# Side-chain substitutions in a minibinder against a Boletales EthD domain

The site on this EthD domain-containing protein from Boletales posed a mixed chemical problem. A helix and its adjoining loop presented long, positively charged side chains next to hydrophobic ones, so the 86-residue helical binder had to cover nonpolar surface while accommodating charge. All structures and effects on binding described here came from prediction rather than laboratory measurement.

Target sequence: MSLRTDRVRITGSFKRKEGVSKEDFDNFWLNEHPKLFNSLDVVKKNILKYEQAHANEVVSKTLVDSGLNVAPFDAMAVFEASTFEALMEVFKSDEYRKTVGAESIKYFERGGQMFAANFATITDN

Starting binder sequence: QEAEEQIEEALEEGSEDALALLFYIFLDLEEEAEENGQRDLEREAREFLEDFDEWYFFGGDENSFEAFAKVMKRAAERYLRARRRQ

Predicted starting complex, target first:
């Protein structure tokens, strides 16, 4: 068993900005953000996968009540590309900053957490 | 100039929202400098935006507001010095 060598992953974890409802945040992130993100040439060139995990507050409460540690994020995003340089090219590009970045400031609290990884799929049913 | 006054007001207020508004101001300033061939101003505005992205979106759990504000104030002041030299 080995880690994949054909692509890498960055996971980002974020909170919504104070004053933004979960409904408004989830709607922007699901319905508007992907339009901006996928419109970018650098994204079309470099991104192999973009997935969104929207926090489930009901289930999260159940897990907390059961004594588990639950990460306090509203959003976790998965990005995959062939190399970490290709991922960073997207996030540091002028076109990303001027479109995705500019709109995201309205909904996302600062201080997102990044986890860069090589990965393997262990079970895929 | 209006842009310099806006930057100075945001720095004086110092709130997170005021400093975040600088991002939009500097987007316009970078574009203006590029269009006008003002190479030094374009560079300083771009550096502000790059510092903003690093601290706002990629700073992690240890990214306190105080650290963010310090970086942003330093970057904005560097731009103002360059602009006053024009």
């Amino acid at each position: 068993m080995s880690l994949r060598t054909d692509r890498v992953r960055i996971t980002g974890s974020f909170k919504r900005k104070e004053g933004v409802s979960k409904e408004d945040f989830d709607n922007f992130w699901l319905n508007e953000h992907p339009k901006l993100f996928n419109s970018l040439d650098v994204v079309k060139k470099n991104i192999l996968k973009y997935e969104q995990a929207h926090a489930n507050e009901v289930v999260s409460k159940t897990l907390v009540d059961s004594g588990l540690n639950v990460a306090p994020f509203d959003a976790m995003a998965v990005f995959e590309a062939s190399t970490f340089e290709a991922l960073m090219e997207v996030f540091k590009s002028d076109e990303y900053r001027k479109t995705v970045g500019a709109e995201s400031i309205k909904y996302f609290e600062r201080g997102g957490q990044m986890f860069a990884a090589n990965f393997a799929t262990i079970t895929d049913n | 100039q209006e842009a310099e006054e806006q930057i100075e007001e945001a720095l004086e207020e110092g709130s997170e929202d005021a400093l975040a508004l600088l991002f939009y101001i500097f987007l316009d300033l970078e574009e203006e400098a590029e269009e006008n061939g003002q190479r030094d101003l374009e560079r300083e505005a771009r550096e502000f935006l790059e510092d903003f992205d690093e601290w706002y979106f990629f700073g992690g759990d240890e990214n306190s507001f105080e650290a963010f504000a310090k970086v942003m104030k330093r970057a904005a002041e560097r731009y103002l010095r360059a602009r006053r030299r024009q």

Every substitution was in the binder. Each mutant was built on, and compared with, the working design, meaning the best design up to that point.

## 1. F23W+G59S

F23, in binder helix 2, rested against target R97, A102 and I105, while loop residue G59 grazed target G112. When both substitutions were applied, predicted binding fell sharply. No reliable pose emerged, and the pair was discarded. The larger indole may not have fitted, or the loop may have needed glycine's flexibility.

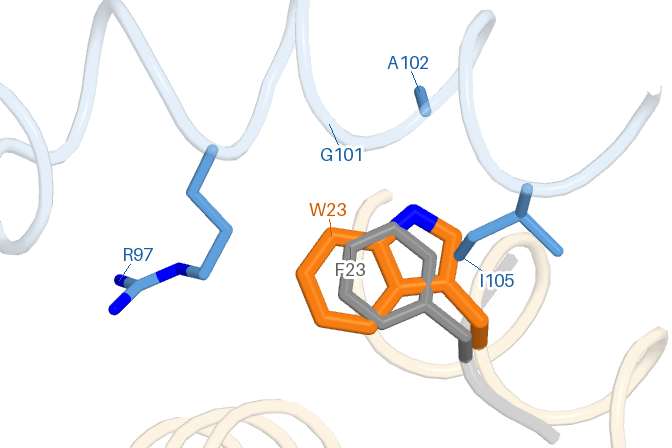
F23W with target R97, G101, A102 and I105; in the close-ups, old side chains are gray, new ones orange and target residues blue. Dashes in these pictures mark polar contacts in a single prediction; the text counts only contacts that most of the models share.

## 2. D61E+F65M

Loop residue D61 hydrogen-bonded to target Q113, and F65, in helix 4, lay at the margin of target R110. According to the prediction, the mutant bound about as well as the working design, which was retained. E61 made no steady target contact and M65 remained marginal, suggesting that the Q113 bond was dispensable or compensated elsewhere.

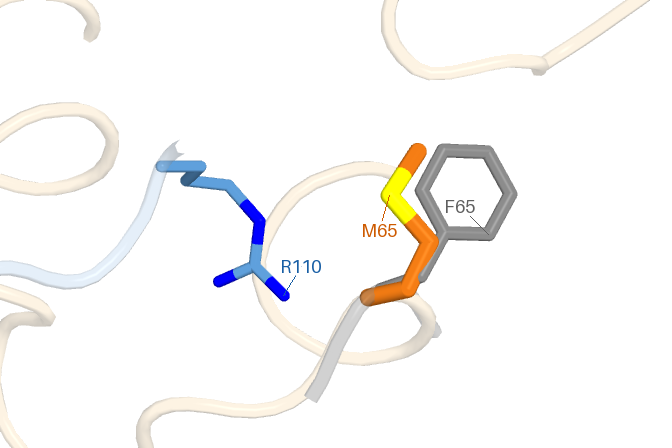
F65M with target R110.

## 3. E50D+E77H

E50, in helix 3, only brushed target R97, and E77, in helix 4, had no steady target contact. Modelled binding improved, and this mutant became the working design. D50 formed a salt bridge with R97, whereas H77 stayed out of contact. The shorter acid probably placed its carboxylate better, although a contribution from H77 could not be excluded.

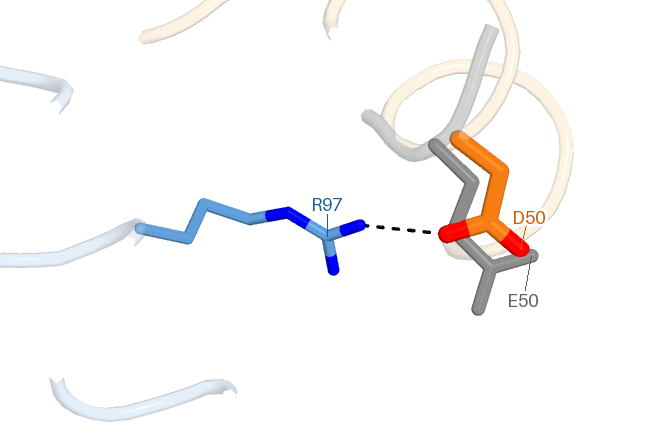
E50D with target R97.

## 4. D50G+D53W

Both helix 3 aspartates formed salt bridges with target R97. The prediction for replacing them was weaker binding, and neither substitution was kept. G50 scarcely reached R97, while W53 lay against target Y96, R97 and G101. The added aromatic surface apparently did not repay the loss of both bridges, and glycine may also have destabilized the helix.

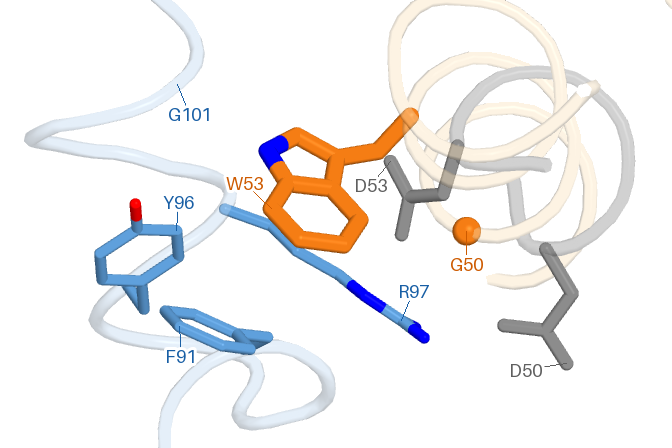
D53W and D50G with target F91, Y96, R97 and G101.

## 5. L49I+G59P

L49, in helix 3, packed against target R97, and G59 skirted target G111 and G112. With these substitutions, computed binding weakened greatly, and the mutant was dropped. I49 still met R97 and P59 pressed against G112, so the contacts explained little. Proline may have restricted the loop backbone, consistent with the earlier mutant that lacked G59.

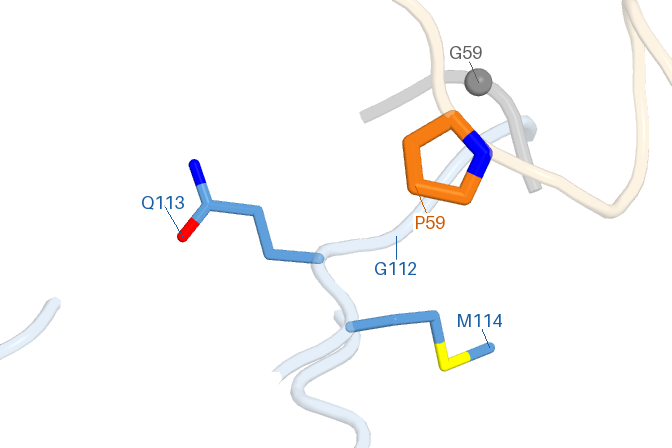
G59P with target G112, Q113 and M114.

## 6. S64D+F65Q

Loop residue S64 and neighboring F65 each touched target R110 only lightly. When the pair was tried, binding dropped in the model, so the working design stood. D64 made no steady target contact, Q65 remained peripheral, and binder N63 lost its backbone hydrogen bond to R110. A disturbed loop was a plausible cause.

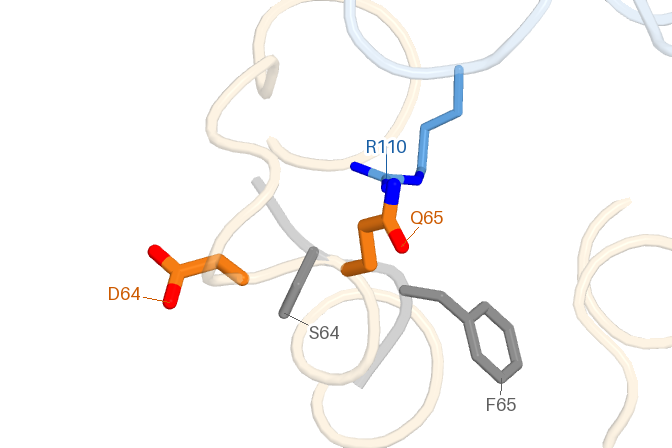
F65Q and S64D with target R110.

## 7. E16D+D53N

E16, in helix 2, both packed against and formed a salt bridge with target R110, while D53 paired with target R97. Applying both substitutions lowered predicted binding, and they were set aside. D16 kept the bridge but lost the packing. N53 exchanged its bridge for a hydrogen bond to the backbone of target F91. Either the shorter reach or the missing charge could have been responsible.

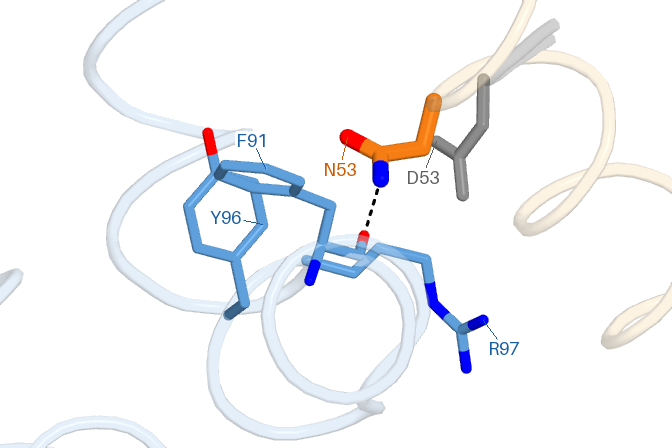
D53N with target F91, Y96 and R97.

## 8. E30V+F58Y

E30, in helix 2, sat near the like-charged target D94, and F58, in helix 3, contacted target F91 and M114. The mutant was predicted to bind much like the working design and was not adopted. V30 removed that charge clash, but binder E34 now approached D94, and Y58 kept only the M114 contact. Gains and losses may have cancelled.

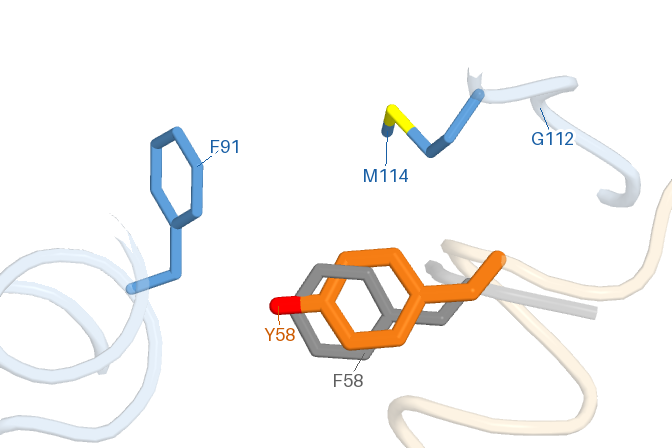
F58Y with target F91, G112 and M114.

## 9. E16D+F23R

E16 lay along target R110 and paired with its charge, while F23 covered target R97, A102 and I105. Modelled binding was impaired, and the pair was not retained. D16 again kept only its salt bridge. R23 hydrogen-bonded to the R97 backbone and contacted target R97, G101 and I105. A cation probably suited this partly nonpolar, already positive patch poorly, though E16D may have shared the blame.

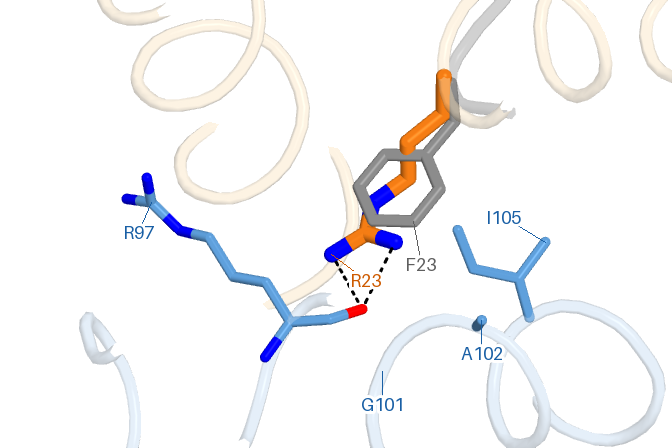
F23R with target R97, G101, A102 and I105.

## 10. L27W+Y56D

L27, in helix 2, leaned on target R97. Y56, in helix 3, packed against target I105 and R110, hydrogen-bonded to target K17, and paired backbones with target G111. Here the prediction was for much weaker binding, and the mutant was discarded. Without a dependable pose, both crowding by tryptophan and lost hydrophobic cover from aspartate remained possible explanations.

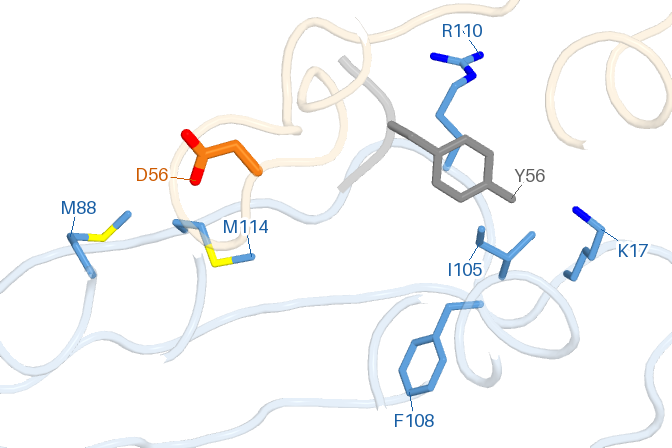
Y56D, laid onto the earlier design's pose, with target K17, M88, I105, F108, R110 and M114.

## 11. A20D+W55I

A20, in helix 2, just reached target I105, and W55, in helix 3, grazed target R110. With both replaced, predicted binding improved, giving a new working design. D20 formed a salt bridge with target K17 and packed against I105, while I55 lightly touched target G111. Binder F58 also gained contact with target M88. The new charge pair was a likely contributor, but removing the bulky tryptophan may have helped too.

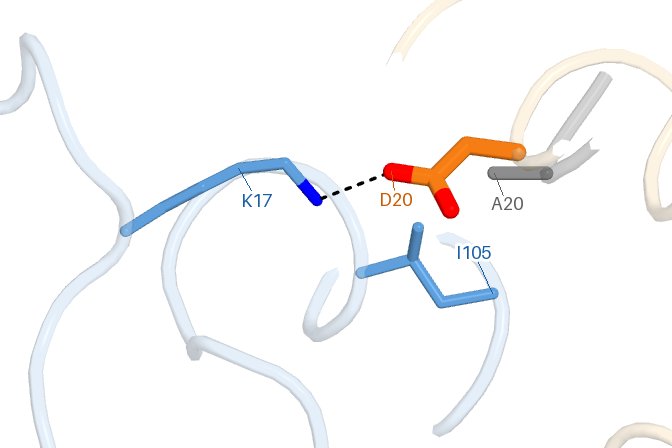
A20D with target K17 and I105.

## 12. Y24P+F65L

Y24, in helix 2, hydrogen-bonded to the backbone of target A102 and lay against A102 and target K106. F65 now rested on target R110. On trying these substitutions, modelled binding declined, and they were not carried forward. P24 had no steady target contact, and L65 barely reached R110. Proline was the likelier cause, since it removed the tyrosine's interactions and tends to disrupt helices.

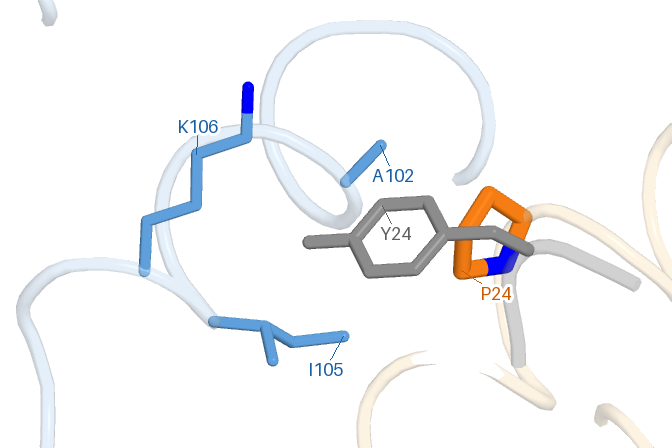
Y24P with target A102, I105 and K106.

## 13. F23Y+Y56M

F23 covered target R97, A102 and I105. Y56 packed against target I105, E109 and R110, with hydrogen bonds to target K17 and the backbones of F108 and G111. Applying this pair left predicted binding about level, so the working design was unchanged. Y23 preserved the phenylalanine's contacts. M56 lost the K17 and F108 bonds but lay against I105, F108 and R110, pairing backbones with G111 and target G112. A flexible nonpolar chain could apparently stand in for the ring.

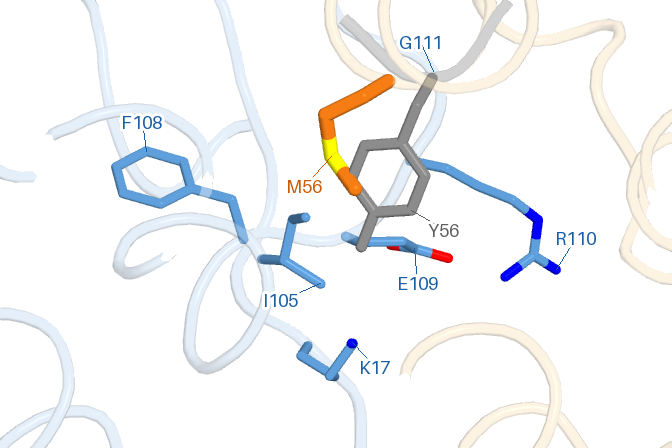
Y56M with target K17, I105, F108, E109, R110 and G111.

## 14. F23Q+D50W

F23 and D50 both engaged target R97, through packing and a salt bridge respectively. According to the prediction, this mutant bound far more weakly, and it was dropped. Q23 touched target A102 and I105 but not R97. W50 spread across target K92, S93, D94 and R97, while binder L27 lost its R97 contact. Dismantling the arginine's surroundings probably cost more than the tryptophan supplied.

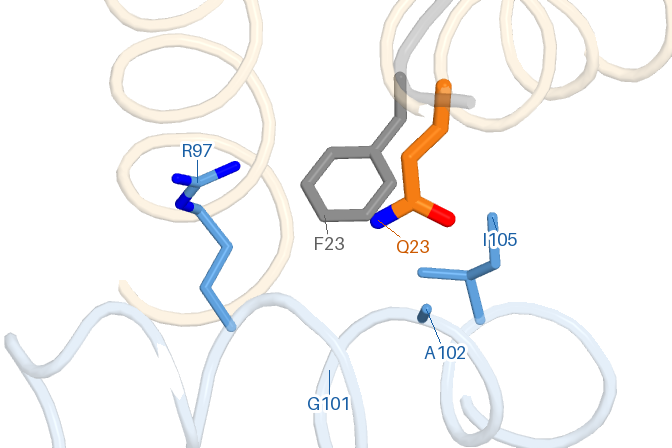
F23Q with target R97, G101, A102 and I105.

## 15. Y56L+F58A

Y56 spanned target I105 and the loop around target R110, while F58 contacted target M88, F91 and M114. Computed binding was severely impaired, and neither substitution was kept. L56 retained R110 packing and backbone bonds to the target loop but missed I105. A58 lost the phenylalanine's hydrophobic contacts. Leaving these nonpolar surfaces less covered was the probable cause.

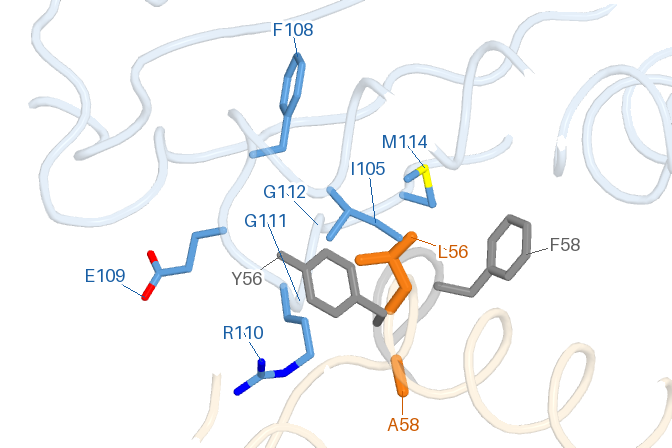
Y56L and F58A with target I105, F108, E109, R110, G111, G112 and M114.

## 16. E30Y+S64D

E30 remained near the negative charge of target D94, and S64 bordered target R110. The prediction for this pair was reduced binding, so the working design was retained. Y30 and D64 only grazed those same residues, and the contacts offered no clear explanation. S64D had now appeared in two mutants with weaker predicted binding, casting suspicion on it without isolating it.

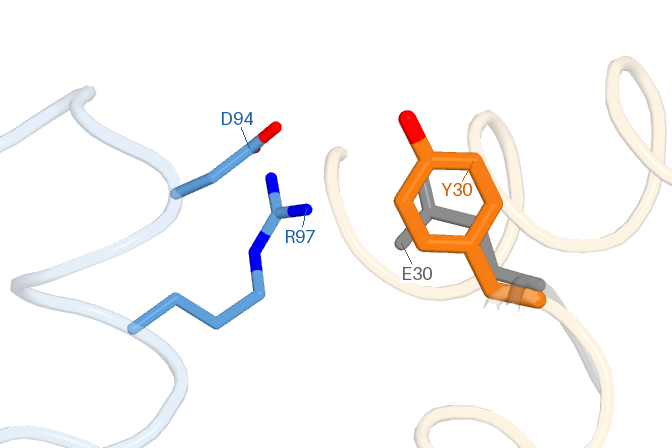
E30Y with target D94 and R97.

## 17. Y56M+F65L

Y56 lay across target I105, E109 and R110, and F65 also rested on R110. With these substitutions, modelled binding improved, and the mutant became the working design. M56 packed against I105 and R110 and paired backbones with target G112, while L65 became peripheral. Binder I55 gained R110 packing and a backbone bond to target G111, and binder F57 shifted from I105 toward target F14. Closer backbone pairing may have helped, but similar changes had accompanied F23Y+Y56M without a predicted gain, so the benefit seemed to depend on the combination.

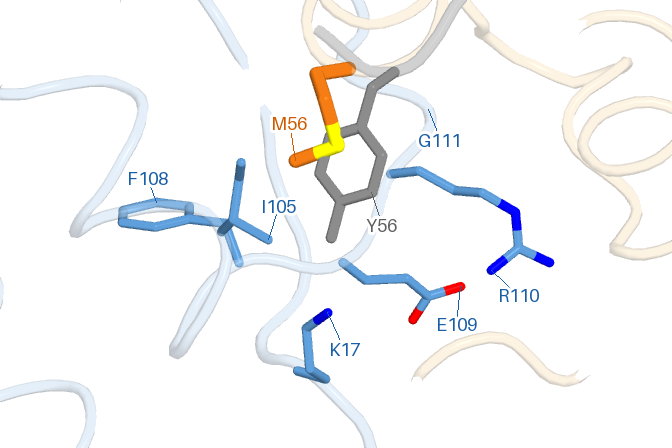
Y56M with target K17, I105, F108, E109, R110 and G111.

## 18. F23Y+E30V

F23 still covered target R97, A102 and I105, and E30 still neighbored target D94. When this pair was tried, binding held roughly steady in the model, and the working design stood. Y23 kept the ring's contacts, adding target G101 and a hydrogen bond to the R97 backbone. V30 relieved the charge clash, but binder D20 lost contact with I105 and binder F58 with target M88, perhaps offsetting any benefit.

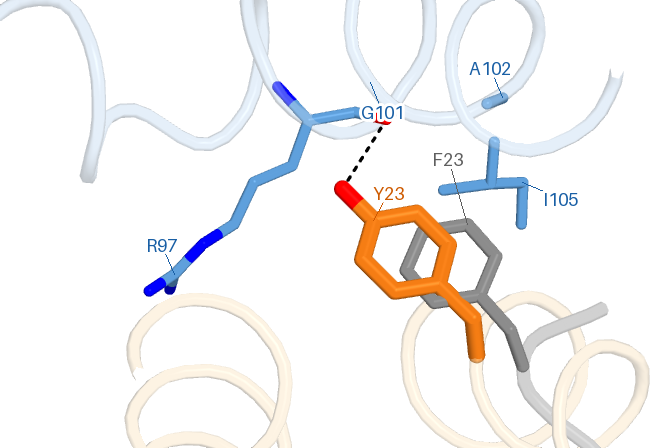
F23Y with target R97, G101, A102 and I105.

## The final design and what the target favored

The best design was mutant 17, carrying A20D+E50D+W55I+Y56M+F65L+E77H. It had a confidently modelled interface and was predicted to bind far better than the starting binder.

Final binder sequence: QEAEEQIEEALEEGSEDALDLLFYIFLDLEEEAEENGQRDLEREAREFLDDFDEIMFFGGDENSLEAFAKVMKRAAHRYLRARRRQ

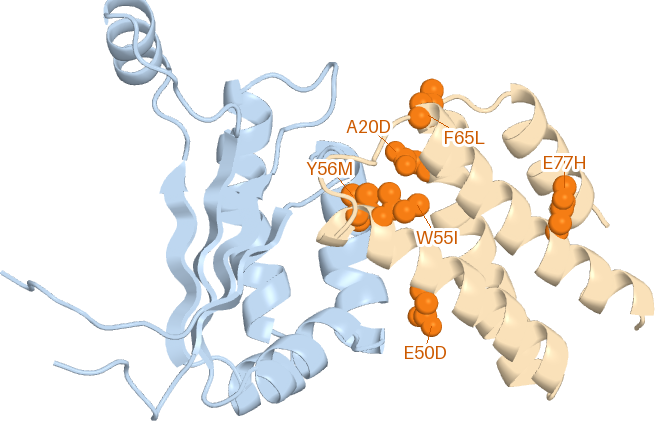
The final complex, with the target pale blue, the binder pale orange and side chains that differ from the start as orange spheres.

Because substitutions came in pairs, preferences at single positions remained inferences. The predictions favored acids facing the target's basic residues: binder D50 and D53 at target R97, binder D20 at target K17, and binder E16, with its longer reach, at both K17 and target R110.

They also favored nonpolar cover on the target helix. Binder position 23 suited phenylalanine or tyrosine, with Y24 against target A102 and L27 and L49 along R97. Position 56 suited tyrosine or methionine, either of which spanned target I105 and R110. Binder F57 and F58 supplied aromatic rings around target M114, while the backbones of binder I55, M56 and G60 paired with target G111 and G112.

The predictions argued against proline at binder position 24, replacing G59, aspartate at 64, and trading the acids at 50 and 53 for neutral or bulky residues. They likewise disfavored mutants with tryptophan, arginine or glutamine at 23, tryptophan at 27, aspartate or leucine at 56, or alanine at 58. Overall, they favored well-placed carboxylates around a closely fitting hydrophobic patch rather than added bulk.